Mutating a minibinder against an AraC family regulator from Halomonas

The surface covered by this 93-residue minibinder consisted of helical segments and their adjoining loops, with aromatic and aliphatic side chains lying among charged residues and exposed backbone groups. It belonged to an AraC family transcriptional regulator from an unclassified Halomonas, and the sequence may represent just one domain. Nobody measured binding, so every structure and effect described here is a computed prediction.

Target sequence: MQETCDRLMGQAQAATGASSSVYRILMELPGDFPSMEQVACTLNMTSQTLRRRLEAEGTTFQIIADEVRSTLAHEYLRTTKFSVLDIAILLGFSNSAGFRKALKRWTGMIPSQIRR

Starting binder: PSLAERQRMAQEMVERLERAETPEEVAEALKAFGKVQSQLPFTAKQFEAVARVLRRFVQDESLPPDIRAQARLLYRGTLFLLMRVRREEAAAQ

The binder made contact through helices 2 and 4. Helix 2 met the target loop carrying Lys81 and Phe82, while helix 4 lay across target Tyr76, Phe82, Asp86, Ile89 and Leu90 and reached the stretch from Leu26 to Pro30. Each candidate was made from the best design so far, called the template, and compared with it. Mutations always refer to the binder.

The first candidate, Lys35→Glu + Val53→Ile, was predicted to bind more tightly. Lys35 in helix 2 had only grazed target Arg78, Thr79 and Lys81, whereas Glu35 formed a salt bridge with that lysine. Binder Gly34 also gained a backbone hydrogen bond to it. Position 53 in helix 3 had no lasting target contact with either side chain. Placing an acid beside a basic patch was the likelier cause, though neither mutation was tested alone. Both entered the template.

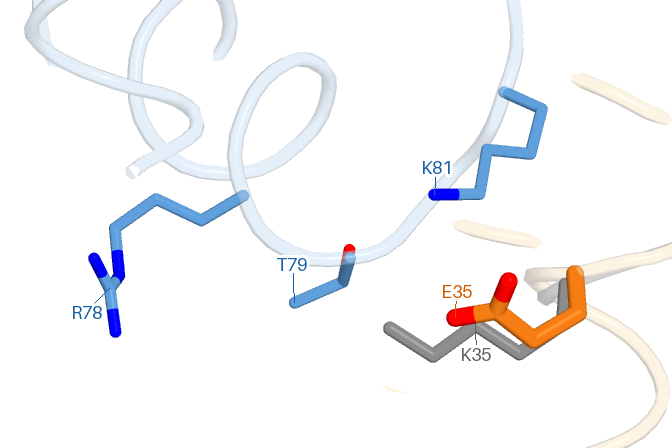
Lys35→Glu near target Arg78, Thr79 and Lys81, with the old side chain in gray, the new one in orange and target residues in blue. The close-ups each come from a single predicted structure, whose polar contacts are dashed; the description keeps to bonds found in a majority of the models.

Glu35→Ala + Gly77→Arg was expected to hurt badly, and the binder could not be placed reliably. Alanine removed the charge that paired with target Lys81. In helix 4, Gly77 had hydrogen-bonded through its backbone to target Tyr76, an approach that probably left little room for arginine. The template stayed as it was.

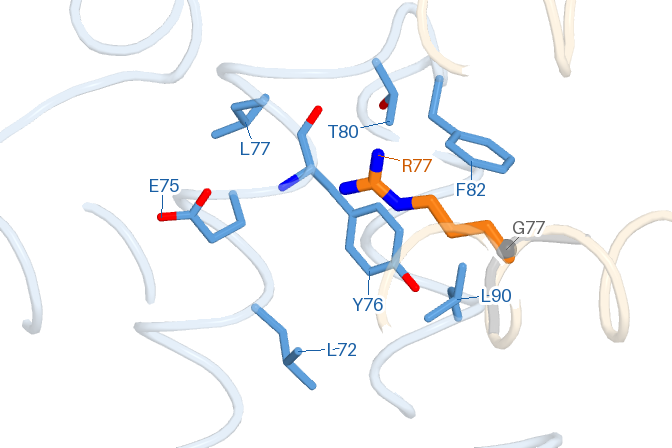
Gly77→Arg laid onto the template's pose, near target Tyr76, Phe82 and Leu90.

For Arg72→Lys + Arg84→His, both in helix 4, the predicted effect was strongly negative. Arg72 had rested against target Glu28, and Arg84 had formed a salt bridge with target Asp86. Lysine keeps the positive charge, but histidine is shorter and mostly neutral, so losing the bridge was a plausible cost. No dependable arrangement of the complex emerged to confirm that.

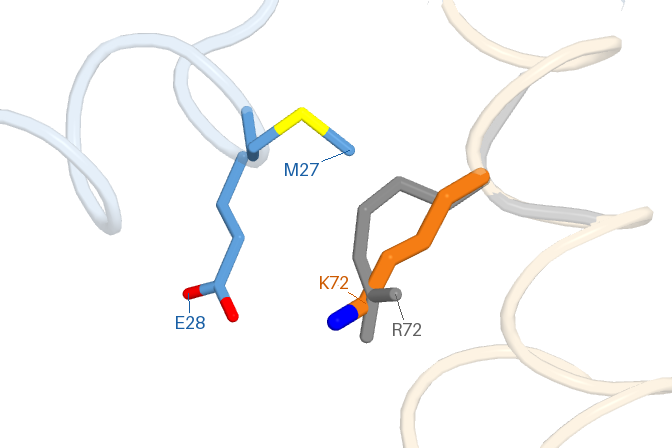
Arg72→Lys laid onto the template's pose, beside target Met27 and Glu28.

With Gln39→Val + Leu73→Phe, the modelled interface deteriorated sharply, leaving the binder's position uncertain. Gln39 in helix 2 had touched target Lys81 and hydrogen-bonded to its backbone, while Leu73 in helix 4 had fitted against target Glu75 and Tyr76. Valine's side chain cannot hydrogen-bond, and phenylalanine may have been too bulky for the leucine's place.

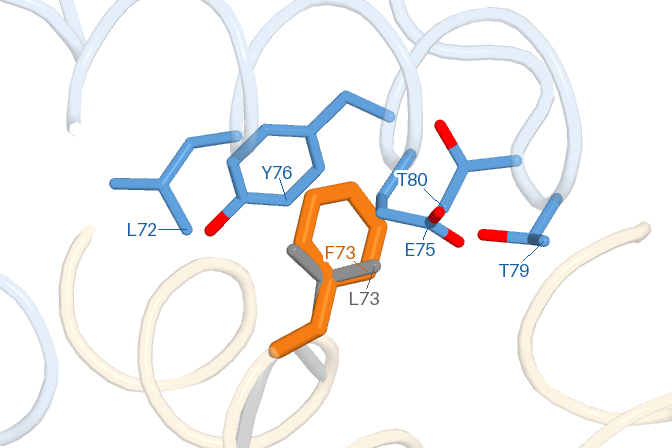
Leu73→Phe laid onto the template's pose, near target Leu72, Glu75 and Tyr76.

Gln37→Met + Gln59→Lys was predicted to stabilize the complex. Met37 in helix 2 lay against target Phe82 just as glutamine had, and position 59 in helix 3 remained without a persistent contact. Binder Gly34 lost its hydrogen bond to target Lys81, so the contacts alone did not explain the gain. Nonpolar methionine may simply have suited the aromatic ring better, although a contribution from Lys59 could not be excluded. Both mutations were carried forward.

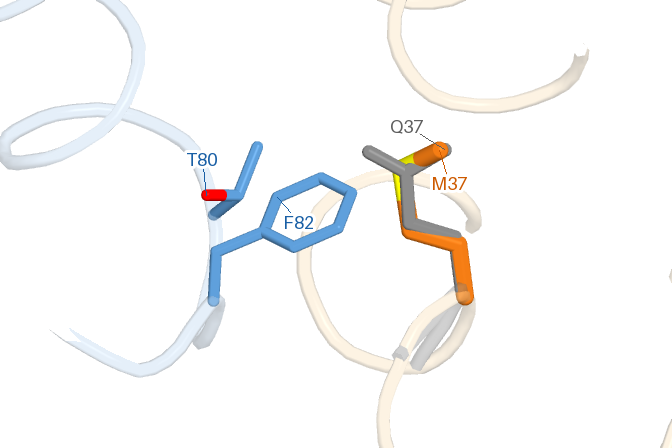
Gln37→Met beside target Thr80 and Phe82.

The candidate Met37→Tyr + Phe80→Ala was predicted to bind far more weakly. Phe80 in helix 4 had spanned target Phe82, Asp86, Ile89 and Leu90, of which alanine reached only Leu90. Tyr37 kept the contact with target Phe82 and added hydrogen bonds to Asp86 and the Ser83 backbone. Elsewhere on the binder, Gln70 and Leu74 gained contacts while Ser38 and Gln39 lost some. The new interactions apparently could not make up for stripping a large ring from a hydrophobic patch, though the tyrosine may also have disturbed helix 2.

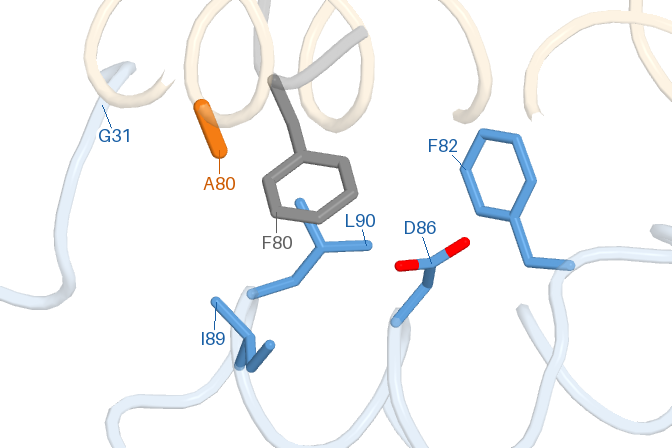
Phe80→Ala with target Phe82, Asp86, Ile89 and Leu90.

Leu73→Glu + Phe80→Leu was predicted to destabilize the complex severely, and it gave no trustworthy binding geometry. Glutamate put a negative charge where leucine had met target Glu75 and Tyr76, which could have caused repulsion. Leucine at binder position 80 remained hydrophobic but offered less surface than the ring. Either change could have been responsible.

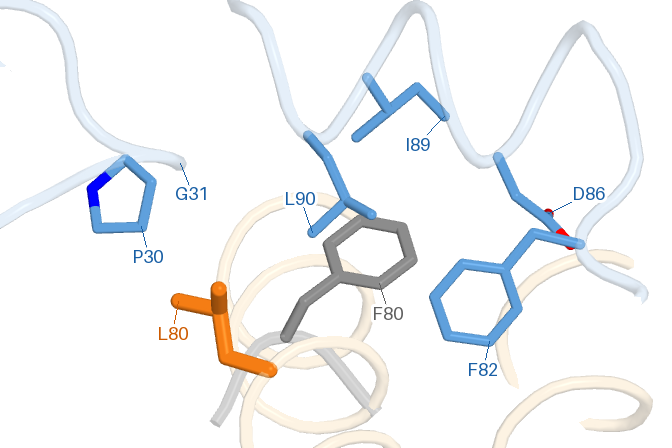
Phe80→Leu near target Phe82, Asp86, Ile89 and Leu90.

The single mutation Tyr75→Leu had a large negative predicted effect. This helix 4 position still contacted target Pro30, while neighbouring binder Arg76 traded a hydrogen bond to the backbone of target Met27 for one to Gly31. Those shifts looked small for such a loss. Aromatic rings stack well on proline, so the quality of the contact may have mattered more than its presence.

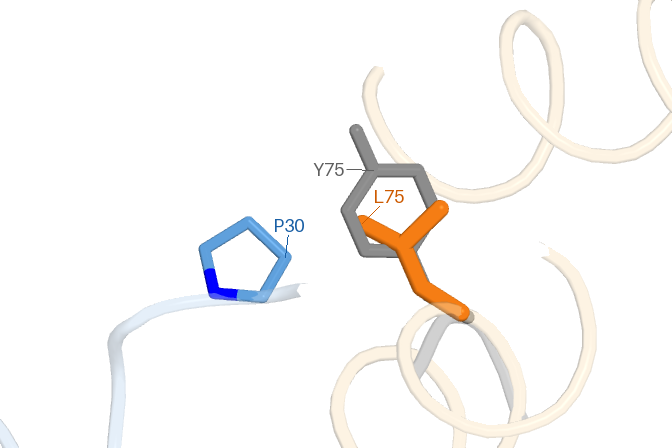
Tyr75→Leu beside target Pro30.

Tyr75→Ile was expected to hurt greatly as well. Isoleucine hardly reached target Pro30, and binder Arg76 again lost its bond to the target Met27 backbone. The two aliphatic replacements together suggested that hydrophobicity was not enough, and that tyrosine both covered the proline and helped position the adjacent arginine.

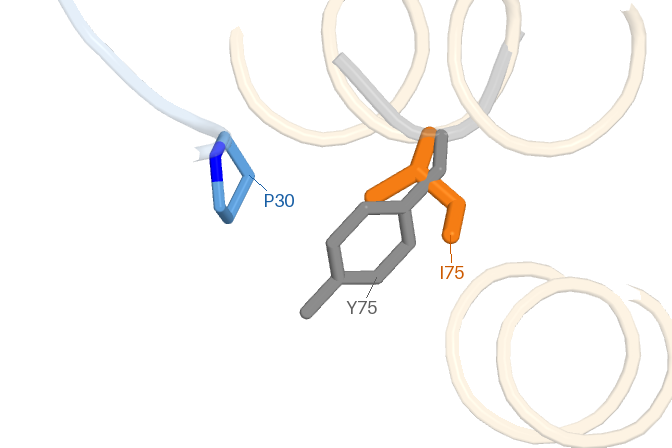
Tyr75→Ile beside target Pro30.

Combining Tyr75→Leu + Phe80→Ala gave a candidate predicted to bind much more weakly. No reliable placement was found, so its contacts could not be read. It lacked the rings that had covered both target Pro30 and the patch around target Phe82 and Leu90, which probably deprived helix 4 of much of its grip.

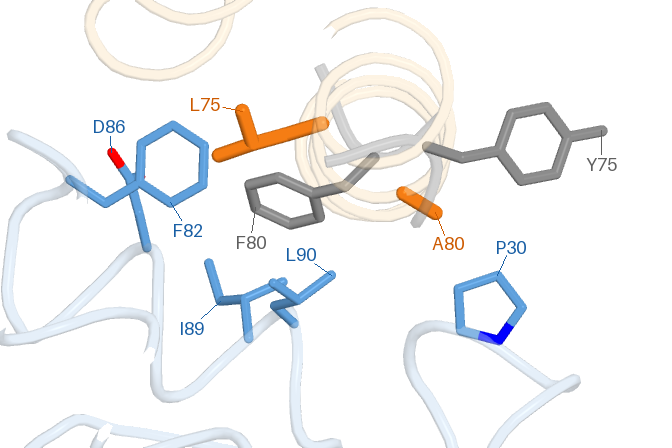
Tyr75→Leu + Phe80→Ala with target Pro30, Phe82, Asp86, Ile89 and Leu90.

After Leu73→Ala + Gly77→Ala, the modelled interface deteriorated greatly. Ala73 kept its contact and backbone hydrogen bond with target Tyr76 but no longer reached Glu75. Ala77 touched target Tyr76 and Phe82 but lacked glycine's hydrogen bond. Binder Arg76 gained a contact with target Leu72, yet binder Glu35 and Ser38 lost their polar links to target Lys81, as did binder Gln70 with target Thr79. Even a methyl group at position 77 may have shifted the fit, although trimming Leu73 could also have done so.

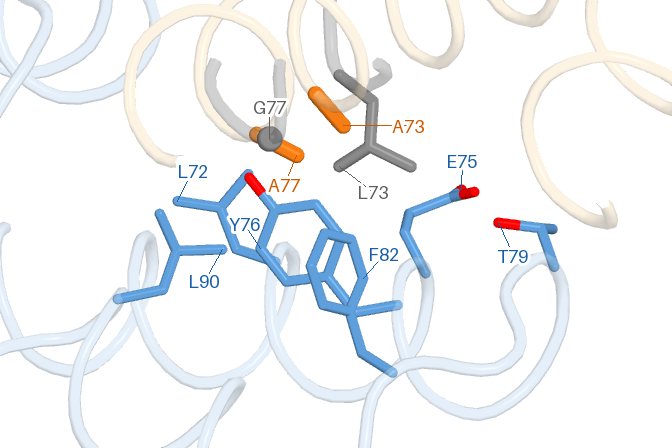
Leu73→Ala + Gly77→Ala near target Glu75, Tyr76, Thr79 and Phe82.

Leu81→Phe left predicted binding essentially unchanged. In helix 4, the larger side chain kept leucine's contact with target Phe82 and extended to Asp86. However, binder Phe80 lost touch with target Phe82, and the salt bridge from binder Glu35 disappeared. Gains and losses seemed to cancel, and the template kept leucine.

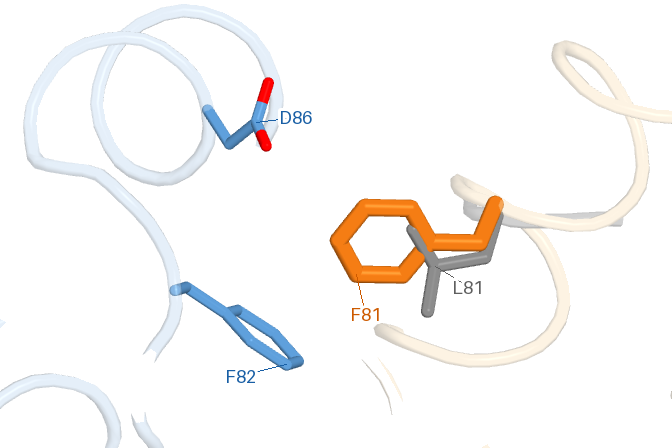
Leu81→Phe beside target Phe82 and Asp86.

Arg72→Tyr + Arg76→Phe was predicted to destabilize the complex. Arg76 in helix 4 had hydrogen-bonded to the backbone of target Leu26, Met27 and Leu29. Phenylalanine sat against target Leu29, Tyr76 and Leu90 but could not supply those bonds. Tyr72 left target Glu28 for Met9 and Met27, bonding to the latter's backbone, and binder Ala69 reached target Cys5. The binder also lost its Glu35 salt bridge and the contact between its Tyr75 and target Pro30. The added packing probably fell short of replacing these interactions.

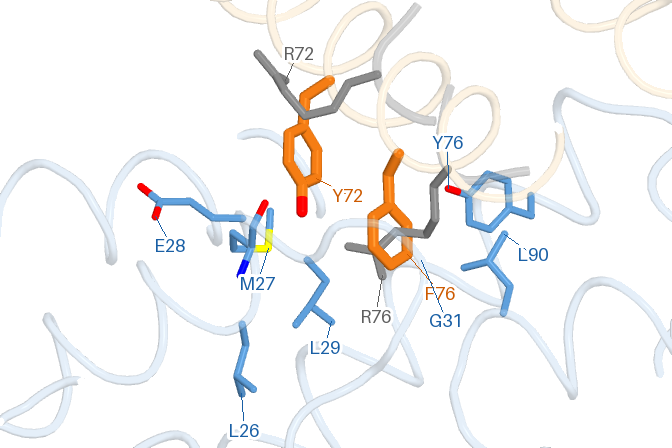
Arg72→Tyr + Arg76→Phe with target Leu26, Met27, Glu28, Leu29, Tyr76 and Leu90.

The predicted effect of Arg76→Glu + Arg84→His was heavily negative, with no credible docked structure. Backbone carbonyls such as those around target Met27 need hydrogen bond donors, which arginine provides and glutamate does not. Histidine probably weakened the pairing with target Asp86 too, so helix 4 may have lost two polar anchors at once.

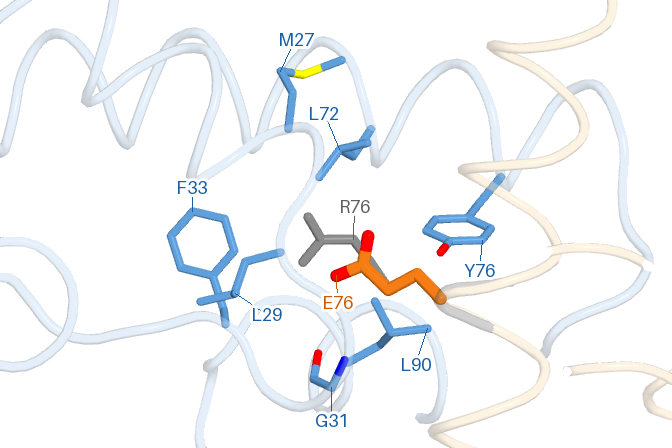
Arg76→Glu laid onto the template's pose, near target Met27, Leu29, Tyr76 and Leu90.

With Met83→Lys, the modelled interface improved. Methionine at this helix 4 position had made no consistent contact with the target, whereas lysine formed a salt bridge with Asp32 in a target loop. As the only mutation, it could take the credit, most likely because it added a charge pair without disturbing the existing contacts. This candidate became the template.

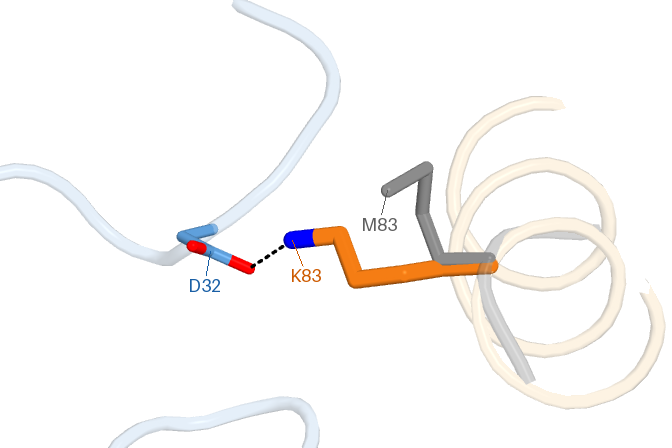
Met83→Lys beside target Asp32.

Ser38→Pro + Val58→Ile was expected to be roughly neutral. Ser38 in helix 2 had hydrogen-bonded to the backbone of target Lys81 and touched Phe82. Proline gave up that bond but nestled against both residues, and binder Gly34 regained its backbone bond to target Lys81, perhaps in compensation. Position 58 in helix 3 made no stable target contact in either form. Neither mutation was kept.

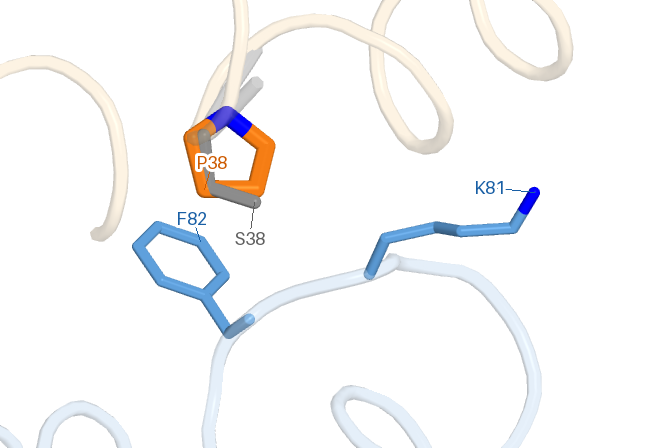
Ser38→Pro beside target Lys81 and Phe82.

Leu79→Ala made little difference to predicted binding. Leucine in helix 4 had leaned on target Pro30, while alanine only brushed Gly31. That packing therefore seemed dispensable, in contrast to the contribution of binder Tyr75 at the same proline. The template was retained.

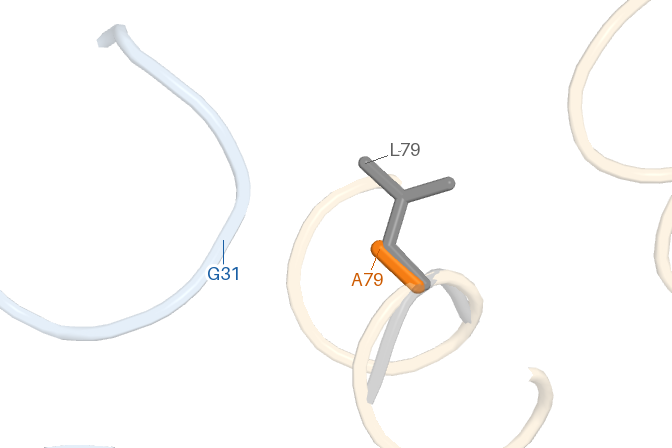
Leu79→Ala near target Gly31, with the old binder laid onto the new pose.

The best design overall was the Met83→Lys candidate, carrying Lys35→Glu + Gln37→Met + Val53→Ile + Gln59→Lys + Met83→Lys relative to the start. It was predicted to bind far more tightly than the starting binder, and its interface was modelled with confidence.

Final binder: PSLAERQRMAQEMVERLERAETPEEVAEALKAFGEVMSQLPFTAKQFEAVARILRRFVKDESLPPDIRAQARLLYRGTLFLLKRVRREEAAAQ

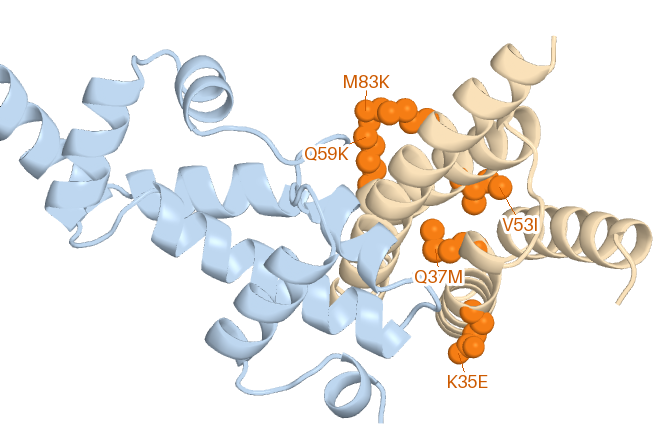
The final complex, with the target in pale blue, the binder in pale orange and side chains that differ from the start as orange spheres.

Taken together, the predictions favored a binder whose helix 4 carried most of the interface. That meant tyrosine at 75 against target Pro30, arginine at 76 donating hydrogen bonds to the target backbone at Leu26, Met27 and Leu29, and phenylalanine at 80 over target Phe82, Ile89 and Leu90. Leucine at 73 and glycine at 77 suited the close approach to target Tyr76. Of these positions, only 75 was tested alone, so the other preferences were inferred from paired mutations.

Around that core, the predictions favored complementary charges, with binder Glu35, Lys83 and Arg84 facing target Lys81, Asp32 and Asp86, respectively. The favored helix 2 also had methionine at 37 beside target Phe82 and glutamine at 39 bonded to the target backbone. Binder positions 38, 58, 79 and 81 tolerated the replacements tried. The changes to avoid, on this computed evidence, were swapping the rings at 75 or 80 for aliphatic side chains, enlarging Gly77, changing the size or charge of Leu73, and giving up the arginines at 76 and 84.